A serine at the start of a helix stands out from the largely hydrophobic site addressed here on a Streptomyces anti-sigma factor antagonist. The binder is a 117-residue nanobody, and both chains are numbered sequentially, without an antibody numbering scheme. Every structure and binding outcome below comes from computation, not experiment.

Target sequence: MIQPRPLTVDHTSDRRGTLLTLCGELDYEATGCVQEALRHVRLSAGERLVLDLSAVTFCDSNGVTLLVGAHRTARAQDADLAVTGLLPPVAKVLRITGLDTVLAVYGTPEEAFADVP

Starting nanobody: QVQLQESGGGLVQAGGSLRLSCAASGSISSLMRVGWYRQAPGKQRELVAVIILGIINSADSVKGRFTISRDNAKNTVYLQMDSLRPEDTAVYYCNALGFSPSGPSYWGQGTQVTVSS

Predicted starting complex, target first:
Amino acid sequence: MIQPRPLTVDHTSDRRGTLLTLCGELDYEATGCVQEALRHVRLSAGERLVLDLSAVTFCDSNGVTLLVGAHRTARAQDADLAVTGLLPPVAKVLRITGLDTVLAVYGTPEEAFADVP
Amino acid sequence: QVQLQESGGGLVQAGGSLRLSCAASGSISSLMRVGWYRQAPGKQRELVAVIILGIINSADSVKGRFTISRDNAKNTVYLQMDSLRPEDTAVYYCNALGFSPSGPSYWGQGTQVTVSS
Repeated sequence: MIQPRPLTVDHTSDRRGTLLTLCGELDYEATGCVQEALRHVRLSAGERLVLDLSAVTFCDSNGVTLLVGAHRTARAQDADLAVTGLLPPVAKVLRITGLDTVLAVYGTPEEAFADVP
Repeated sequence: QVQLQESGGGLVQAGGSLRLSCAASGSISSLMRVGWYRQAPGKQRELVAVIILGIINSADSVKGRFTISRDNAKNTVYLQMDSLRPEDTAVYYCNALGFSPSGPSYWGQGTQVTVSS
């Protein structure tokens, strides 16, 4: 039995910020889900928005736009964005676009939150 | 398919200013990334400044001195270079990444900037 799943986003509060755990593909179909999750993100200045992408297997131009939107959401609240757990296809997209020079990249959410000042 | 043509290079004394222009044959408003790279003789091509879906990123060596901008109505990307130093001497290339991270990247032919002391 095939059970296709759209991208899912789980929201977890941390005392240093917010963790969003994404699972699936970052493409056009993910837009509504990701934008809705971002609308509920609340951060204090100096905190961090962390996206755990360890279960994200694909990222196209729509996915890049969503990551830029996440970055803007964090910056609008005087916080920053970190991404974690990049699988090779997604890491390549960030490298090709140059987003890996803009976004903080870590192996795990624990590392991303440990490095918040 | 985008064609890029740089202009505005030349010889300038240290401390001076130049403004580089990159005219595009297609719309630049939908491009993922537009920007400037440079290559000095015997060195690798390096990032100077880029716009990635509205996010500006610049090399540390030029921050505060160089400003990238674009005019979508004119399909043109600019690099304003102030407080020029002899180490800024290089061929400056305009670069664009198309609508998809897996799509083609486009390069201009380059414009020479020479900064004399």

The serine is target S61, beside the loop residue D60. The site also includes the helical V64, T65, V68, H71 and R72, and a stretch from V93 to V102. The nanobody approaches with CDR1, CDR2 and CDR3, and each mutant is made from the running best and compared with it.

## M32H

Binder M32, in CDR1, rests against target S61, V64 and T97. Its replacement by histidine is predicted to be deleterious. No reliable pose emerges, perhaps because a rigid, polar ring suits this partly hydrophobic spot less than a flexible, nonpolar chain.

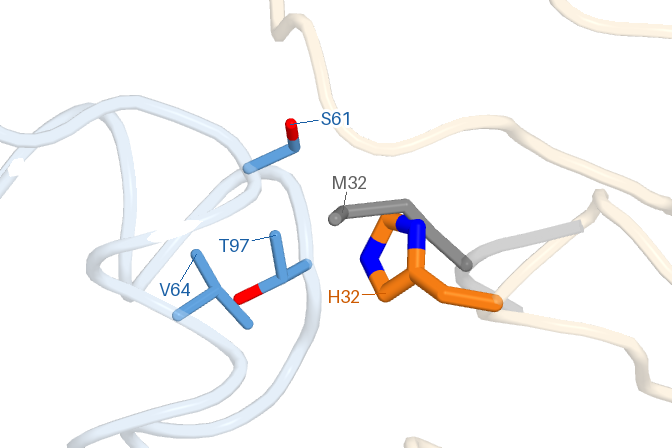
M32H overlaid on the earlier pose near S61, V64 and T97, with the old side chain gray, the new one orange and target residues blue. Throughout, dashed lines are the polar contacts of just the one model drawn; some don't hold up in repeat predictions, and the text doesn't count them.

## M32S

M32S puts a small hydroxyl side chain where the methionine meets target S61, V64 and T97. Predicted affinity falls, again without a dependable pose. Both polar replacements suggest that the position needs nonpolar packing.

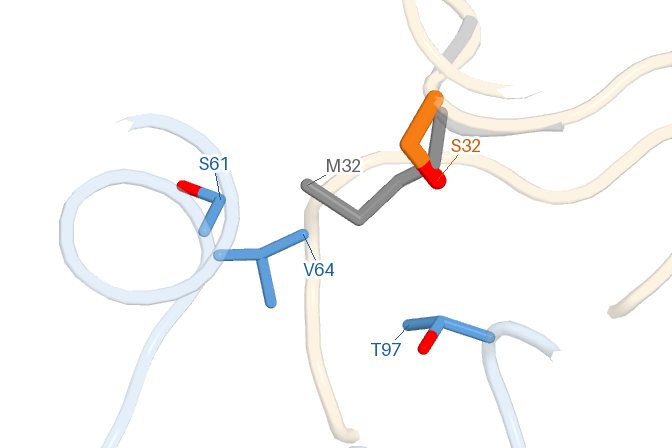
M32S overlaid on the earlier pose beside target S61, V64 and T97.

## G103F

Binder G103, in CDR3, has no steady contact with the target. With G103F, predicted affinity rises sharply, and the mutant becomes the running best. The ring lies on target V93, I96 and T97, probably burying nonpolar surface that glycine cannot cover.

Nearby contacts shift too. Binder P101 leaves target D60, S61 and V93, while binder F99 settles against S61 and binder S100 against D60. Binder R33 gains a hydrogen bond to the target's T97 backbone.

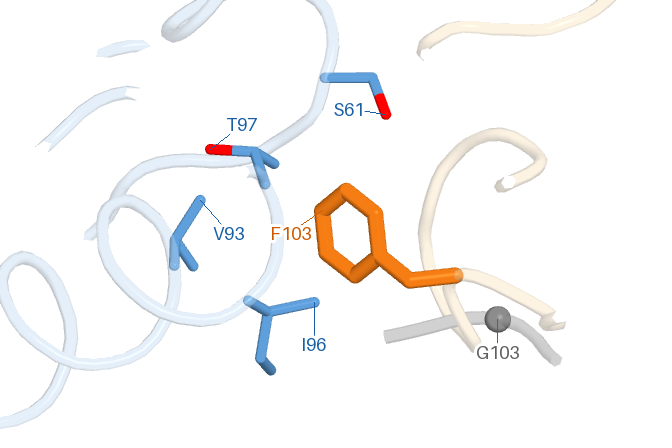
G103F with target S61, V93, I96 and T97.

## I52M

In CDR2, binder I52 sits against the target's loop residue G98. I52M is predicted to be strongly deleterious. Methionine touches target T97 and L99 instead, suggesting that hydrophobicity is not enough and isoleucine's shape matters.

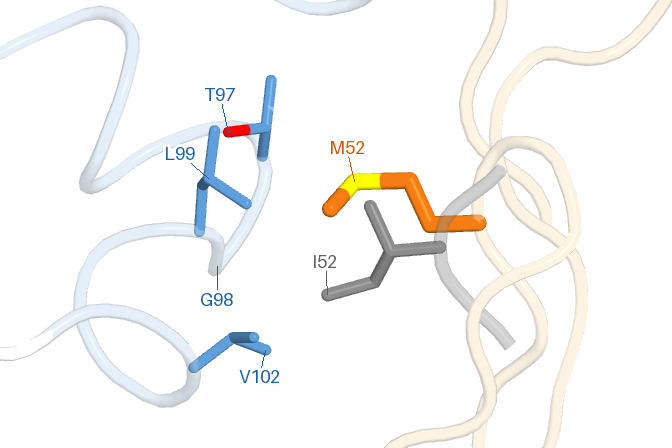
I52M with target T97, G98, L99 and V102.

## I52F/L53I

This mutant alters binder I52, next to target G98, and binder L53, which covers target V64, T65 and V68 and hydrogen-bonds through its backbone to R72. Predicted affinity falls steeply, and the complex cannot be modelled with confidence. The ring may crowd the target loop, but this mutant cannot separate the changes.

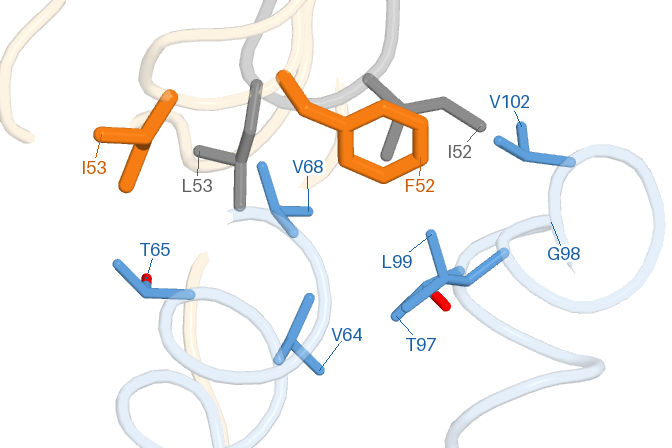
I52F/L53I near target V64, T65, V68, G98 and L99.

## M32I/G54S

Binder M32 still contacts target S61, V64 and T97, while G54, in CDR2, only grazes target R72. Together, M32I and G54S are predicted to be beneficial, and both enter the running best.

I32 packs against S61 and V64, and S54 hydrogen-bonds to R72. Binder L53 loses its backbone bond to R72, and binder R33 its bond to the T97 backbone. Either the new serine bond or the compact aliphatic side chain could explain the gain.

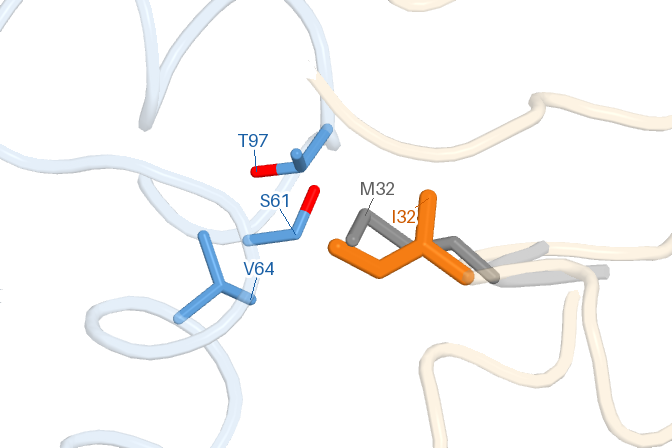
M32I with target S61, V64 and T97.

## I55V/S100G

Binder I55, in CDR2, spans target V68, H71 and V102. Binder S100, in CDR3, leans on target D60 and hydrogen-bonds with S61 through side chain and backbone. Shortening both with I55V/S100G makes predicted affinity fall substantially.

V55 reaches only V102, G100 keeps only its backbone bond to S61, and binder I32 loses V64. Losses at either changed position could be responsible.

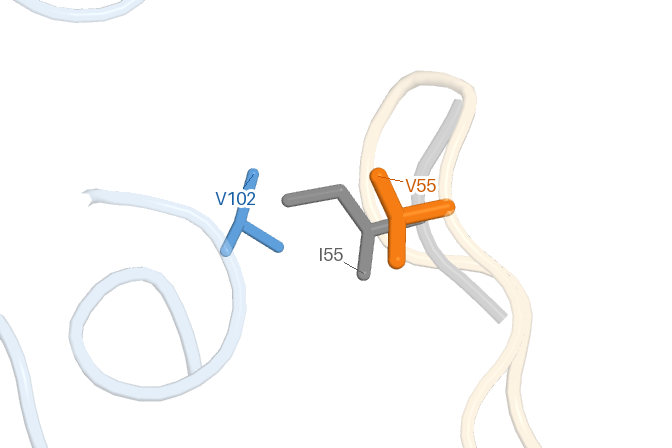
I55V beside target V102, with the old binder overlaid on the new pose.

## I52V/I55K

Here binder I52, against target G98 and L99, becomes valine, and I55, against V68, H71 and V102, becomes lysine. The pair is predicted to be highly deleterious and yields no trustworthy pose. Reduced packing at 52 and a charge among nonpolar groups at 55 are both plausible causes.

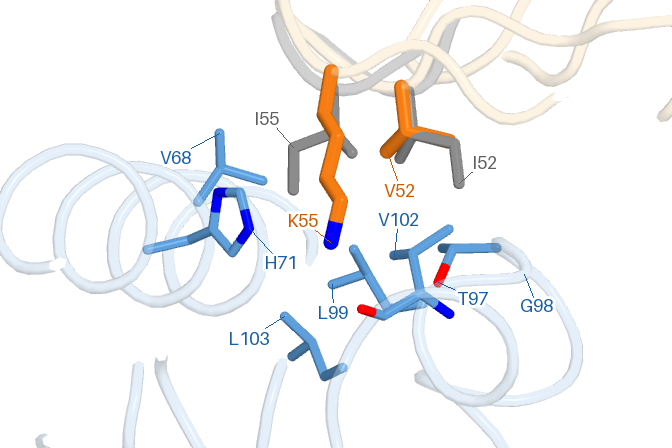
I52V/I55K overlaid on the earlier pose near target V68, H71, G98, L99 and V102.

## F99W

F99W enlarges the CDR3 ring that rests on target S61. Predicted affinity falls. Tryptophan retains that contact and gains no other, so its extra bulk may simply be awkward beside a small polar residue.

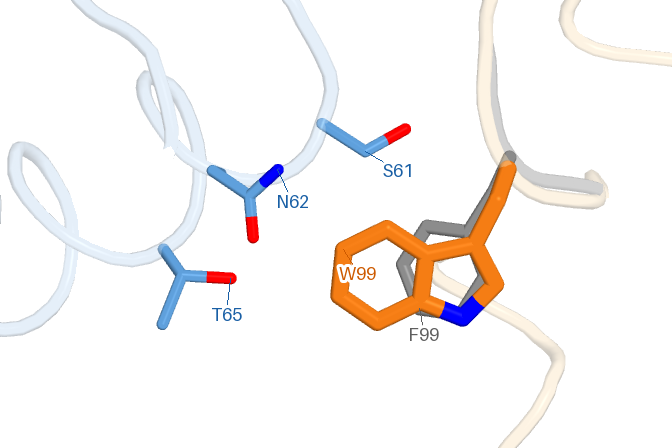
F99W with target S61, N62 and T65.

## L53I

L53I now appears alone, at the binder leucine covering target V64, T65 and V68. It is predicted to be neutral and is not kept. Isoleucine touches only V68, which suggests some latitude here and points to I52F as the likelier problem in I52F/L53I.

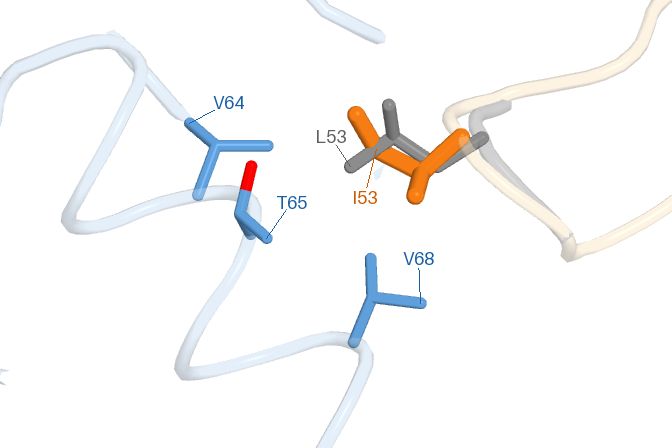
L53I with target V64, T65 and V68.

## S100D

Binder S100, which touches target D60 and hydrogen-bonds to S61, becomes aspartate. The change is predicted to be deleterious. Side-chain bonds to S61 persist, and binder F103 gains contact with it, but the new carboxylate lies close to that of D60. Repulsion between them is the likely cost.

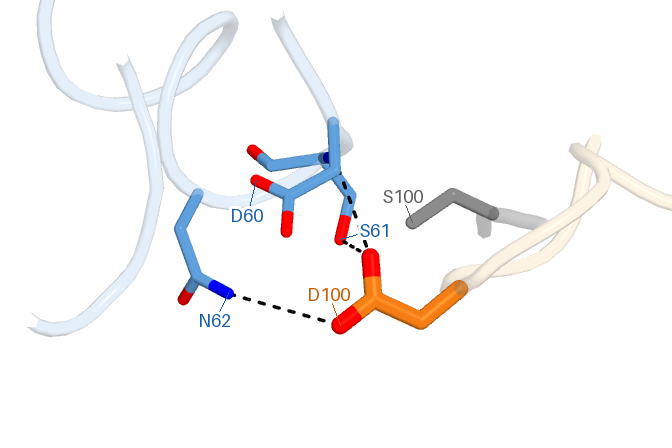
S100D with target D60, S61 and N62.

## I55Y

Tyrosine replaces binder I55 amid target V68, H71 and V102. A large fall in predicted affinity follows, and the pose becomes uncertain. Together with the valine and lysine mutants, this suggests a space suited to a medium-sized aliphatic side chain.

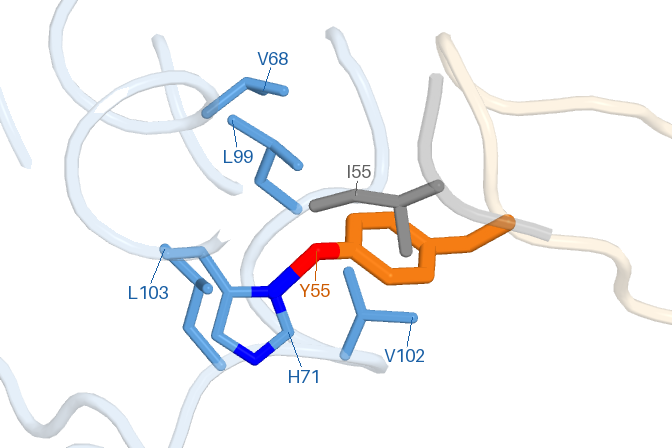
I55Y with target V68, H71, L99, V102 and L103.

## F99K

F99K exchanges the binder ring on target S61 for a flexible, positively charged chain. Predicted affinity rises, and K99 joins the running best. Lysine still packs on S61, while binder I32 loses V64, so the contacts do not explain the gain. Lysine may suit the polar surroundings of target D60 better than either ring, although no salt bridge is seen.

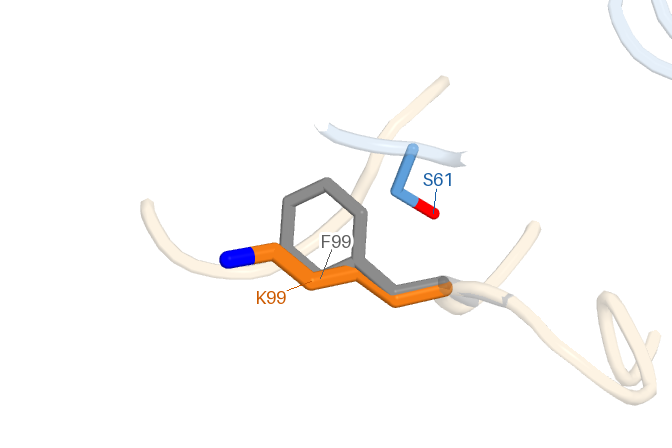
F99K with target S61.

## V34L

Binder V34, in CDR1, makes no lasting target contact. V34L leaves predicted affinity about level and is set aside. Leucine also stays clear of the target, although binder I52 picks up target V102.

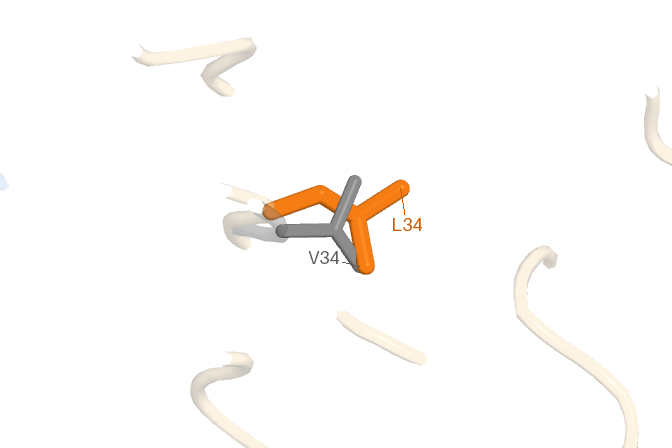
V34L, with no target residue close enough to draw.

## N57K

In CDR2, binder N57 touches target V102. Lysine here is predicted to be neutral, so asparagine stays. K57 contacts both T101 and V102, perhaps through its hydrocarbon stem, to no evident advantage.

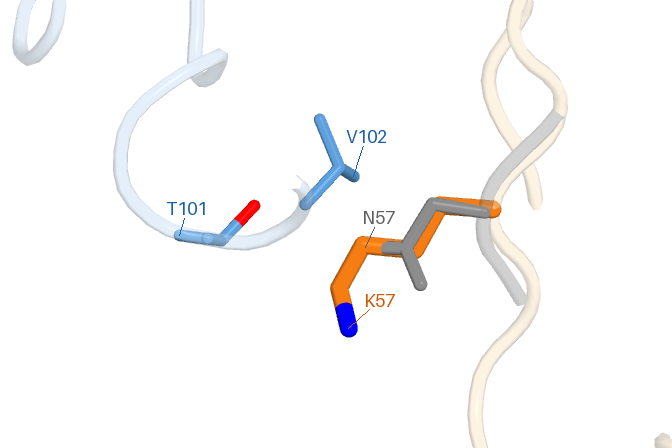
N57K with target T101 and V102.

## K99H/S100N

This mutant changes binder K99, against target S61, and S100, which touches D60 and hydrogen-bonds to S61. The combination is predicted to be deleterious. Yet H99 gains a hydrogen bond to S61, and N100 preserves the serine's bonding while packing on D60 and S61. The contacts therefore offer no explanation; the lost charge or the added bulk at 100 might.

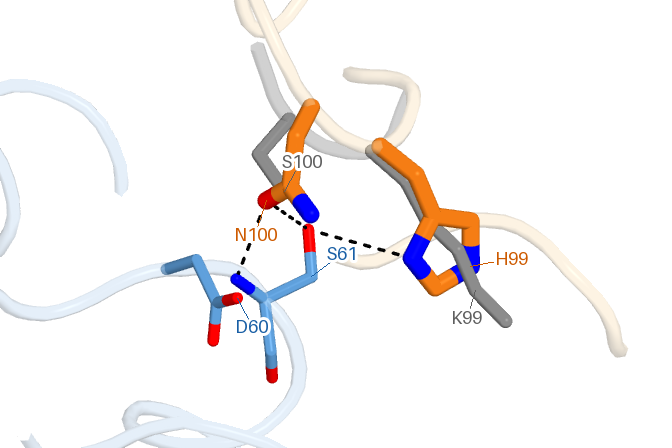
K99H/S100N with target D60 and S61.

## S30D/S105D

Neither binder S30, in CDR1, nor S105, in CDR3, steadily touches the target. Making both aspartate is predicted to be neutral, and the serines are retained. The new charges also make no steady contact, which probably explains their tolerance. Elsewhere, binder R33 regains its bond to the target's T97 backbone and binder I52 touches V102.

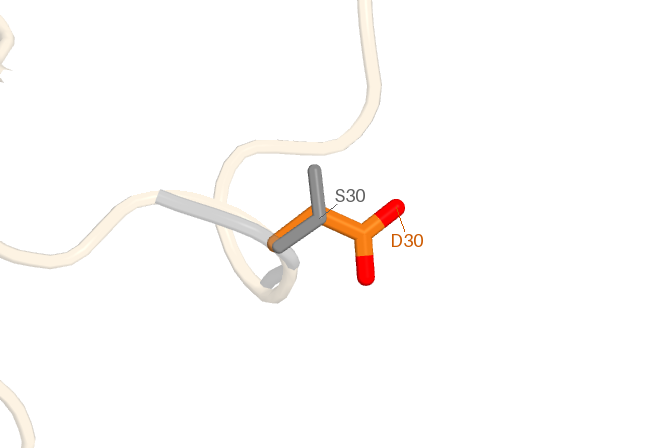
S30D, with no target residue near enough to show.

## I32Y/R33G

Binder I32 lies against target S61 and T97, and R33 hydrogen-bonds to the target's I96 backbone. With I32Y/R33G, predicted affinity falls markedly, and no convincing pose remains. An oversized ring, the missing arginine bond, or both may account for it.

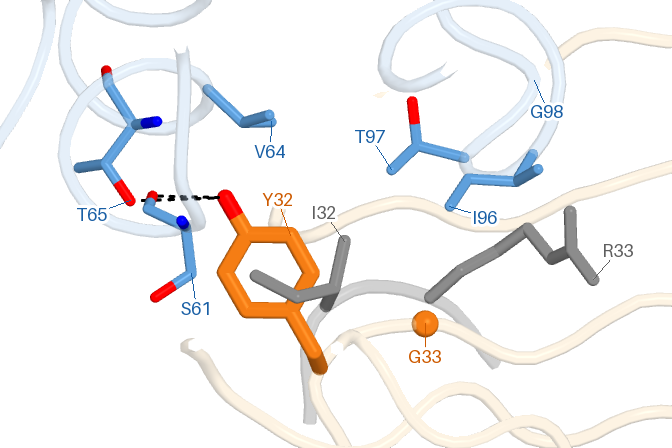
I32Y/R33G near target S61, V64, I96 and T97.

## The resulting design

The best design overall carries M32I/G54S/F99K/G103F. Its predicted affinity is far above that of the starting nanobody, and its interface is modelled with confidence.

Final sequence: QVQLQESGGGLVQAGGSLRLSCAASGSISSLIRVGWYRQAPGKQRELVAVIILSIINSADSVKGRFTISRDNAKNTVYLQMDSLRPEDTAVYYCNALGKSPSFPSYWGQGTQVTVSS

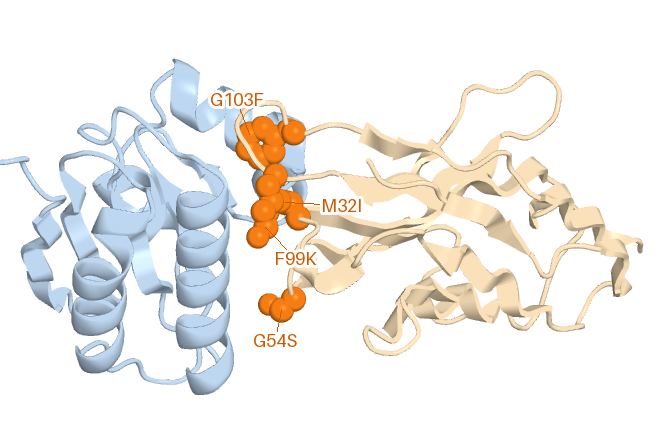
The final complex, with the target pale blue, the binder pale orange and the side chains that differ from the start as orange spheres.

The predictions favor broad nonpolar coverage of this target. A phenylalanine at binder position 103, over target V93, I96 and T97, gives the clearest gain, beside binder L97 on I96 and T97. Isoleucine is favored at binder 52, against target G98 and L99, and at 55, against V68, H71 and V102. Binder 32 appears to need a nonpolar, nonaromatic side chain, while 53 accepts leucine or isoleucine and 57 asparagine or lysine.

Around that core, the modelled interface uses polar partners: binder S100 for target S61, S54 for R72, and R33 for the I96 backbone, though the last two are never changed alone. At binder 99, lysine is preferred to phenylalanine or tryptophan. The predictions argue against negative charge beside target D60, polar residues at binder 32, and reshaping the isoleucines at 52 and 55. Additional contacts alone do not reliably raise predicted affinity.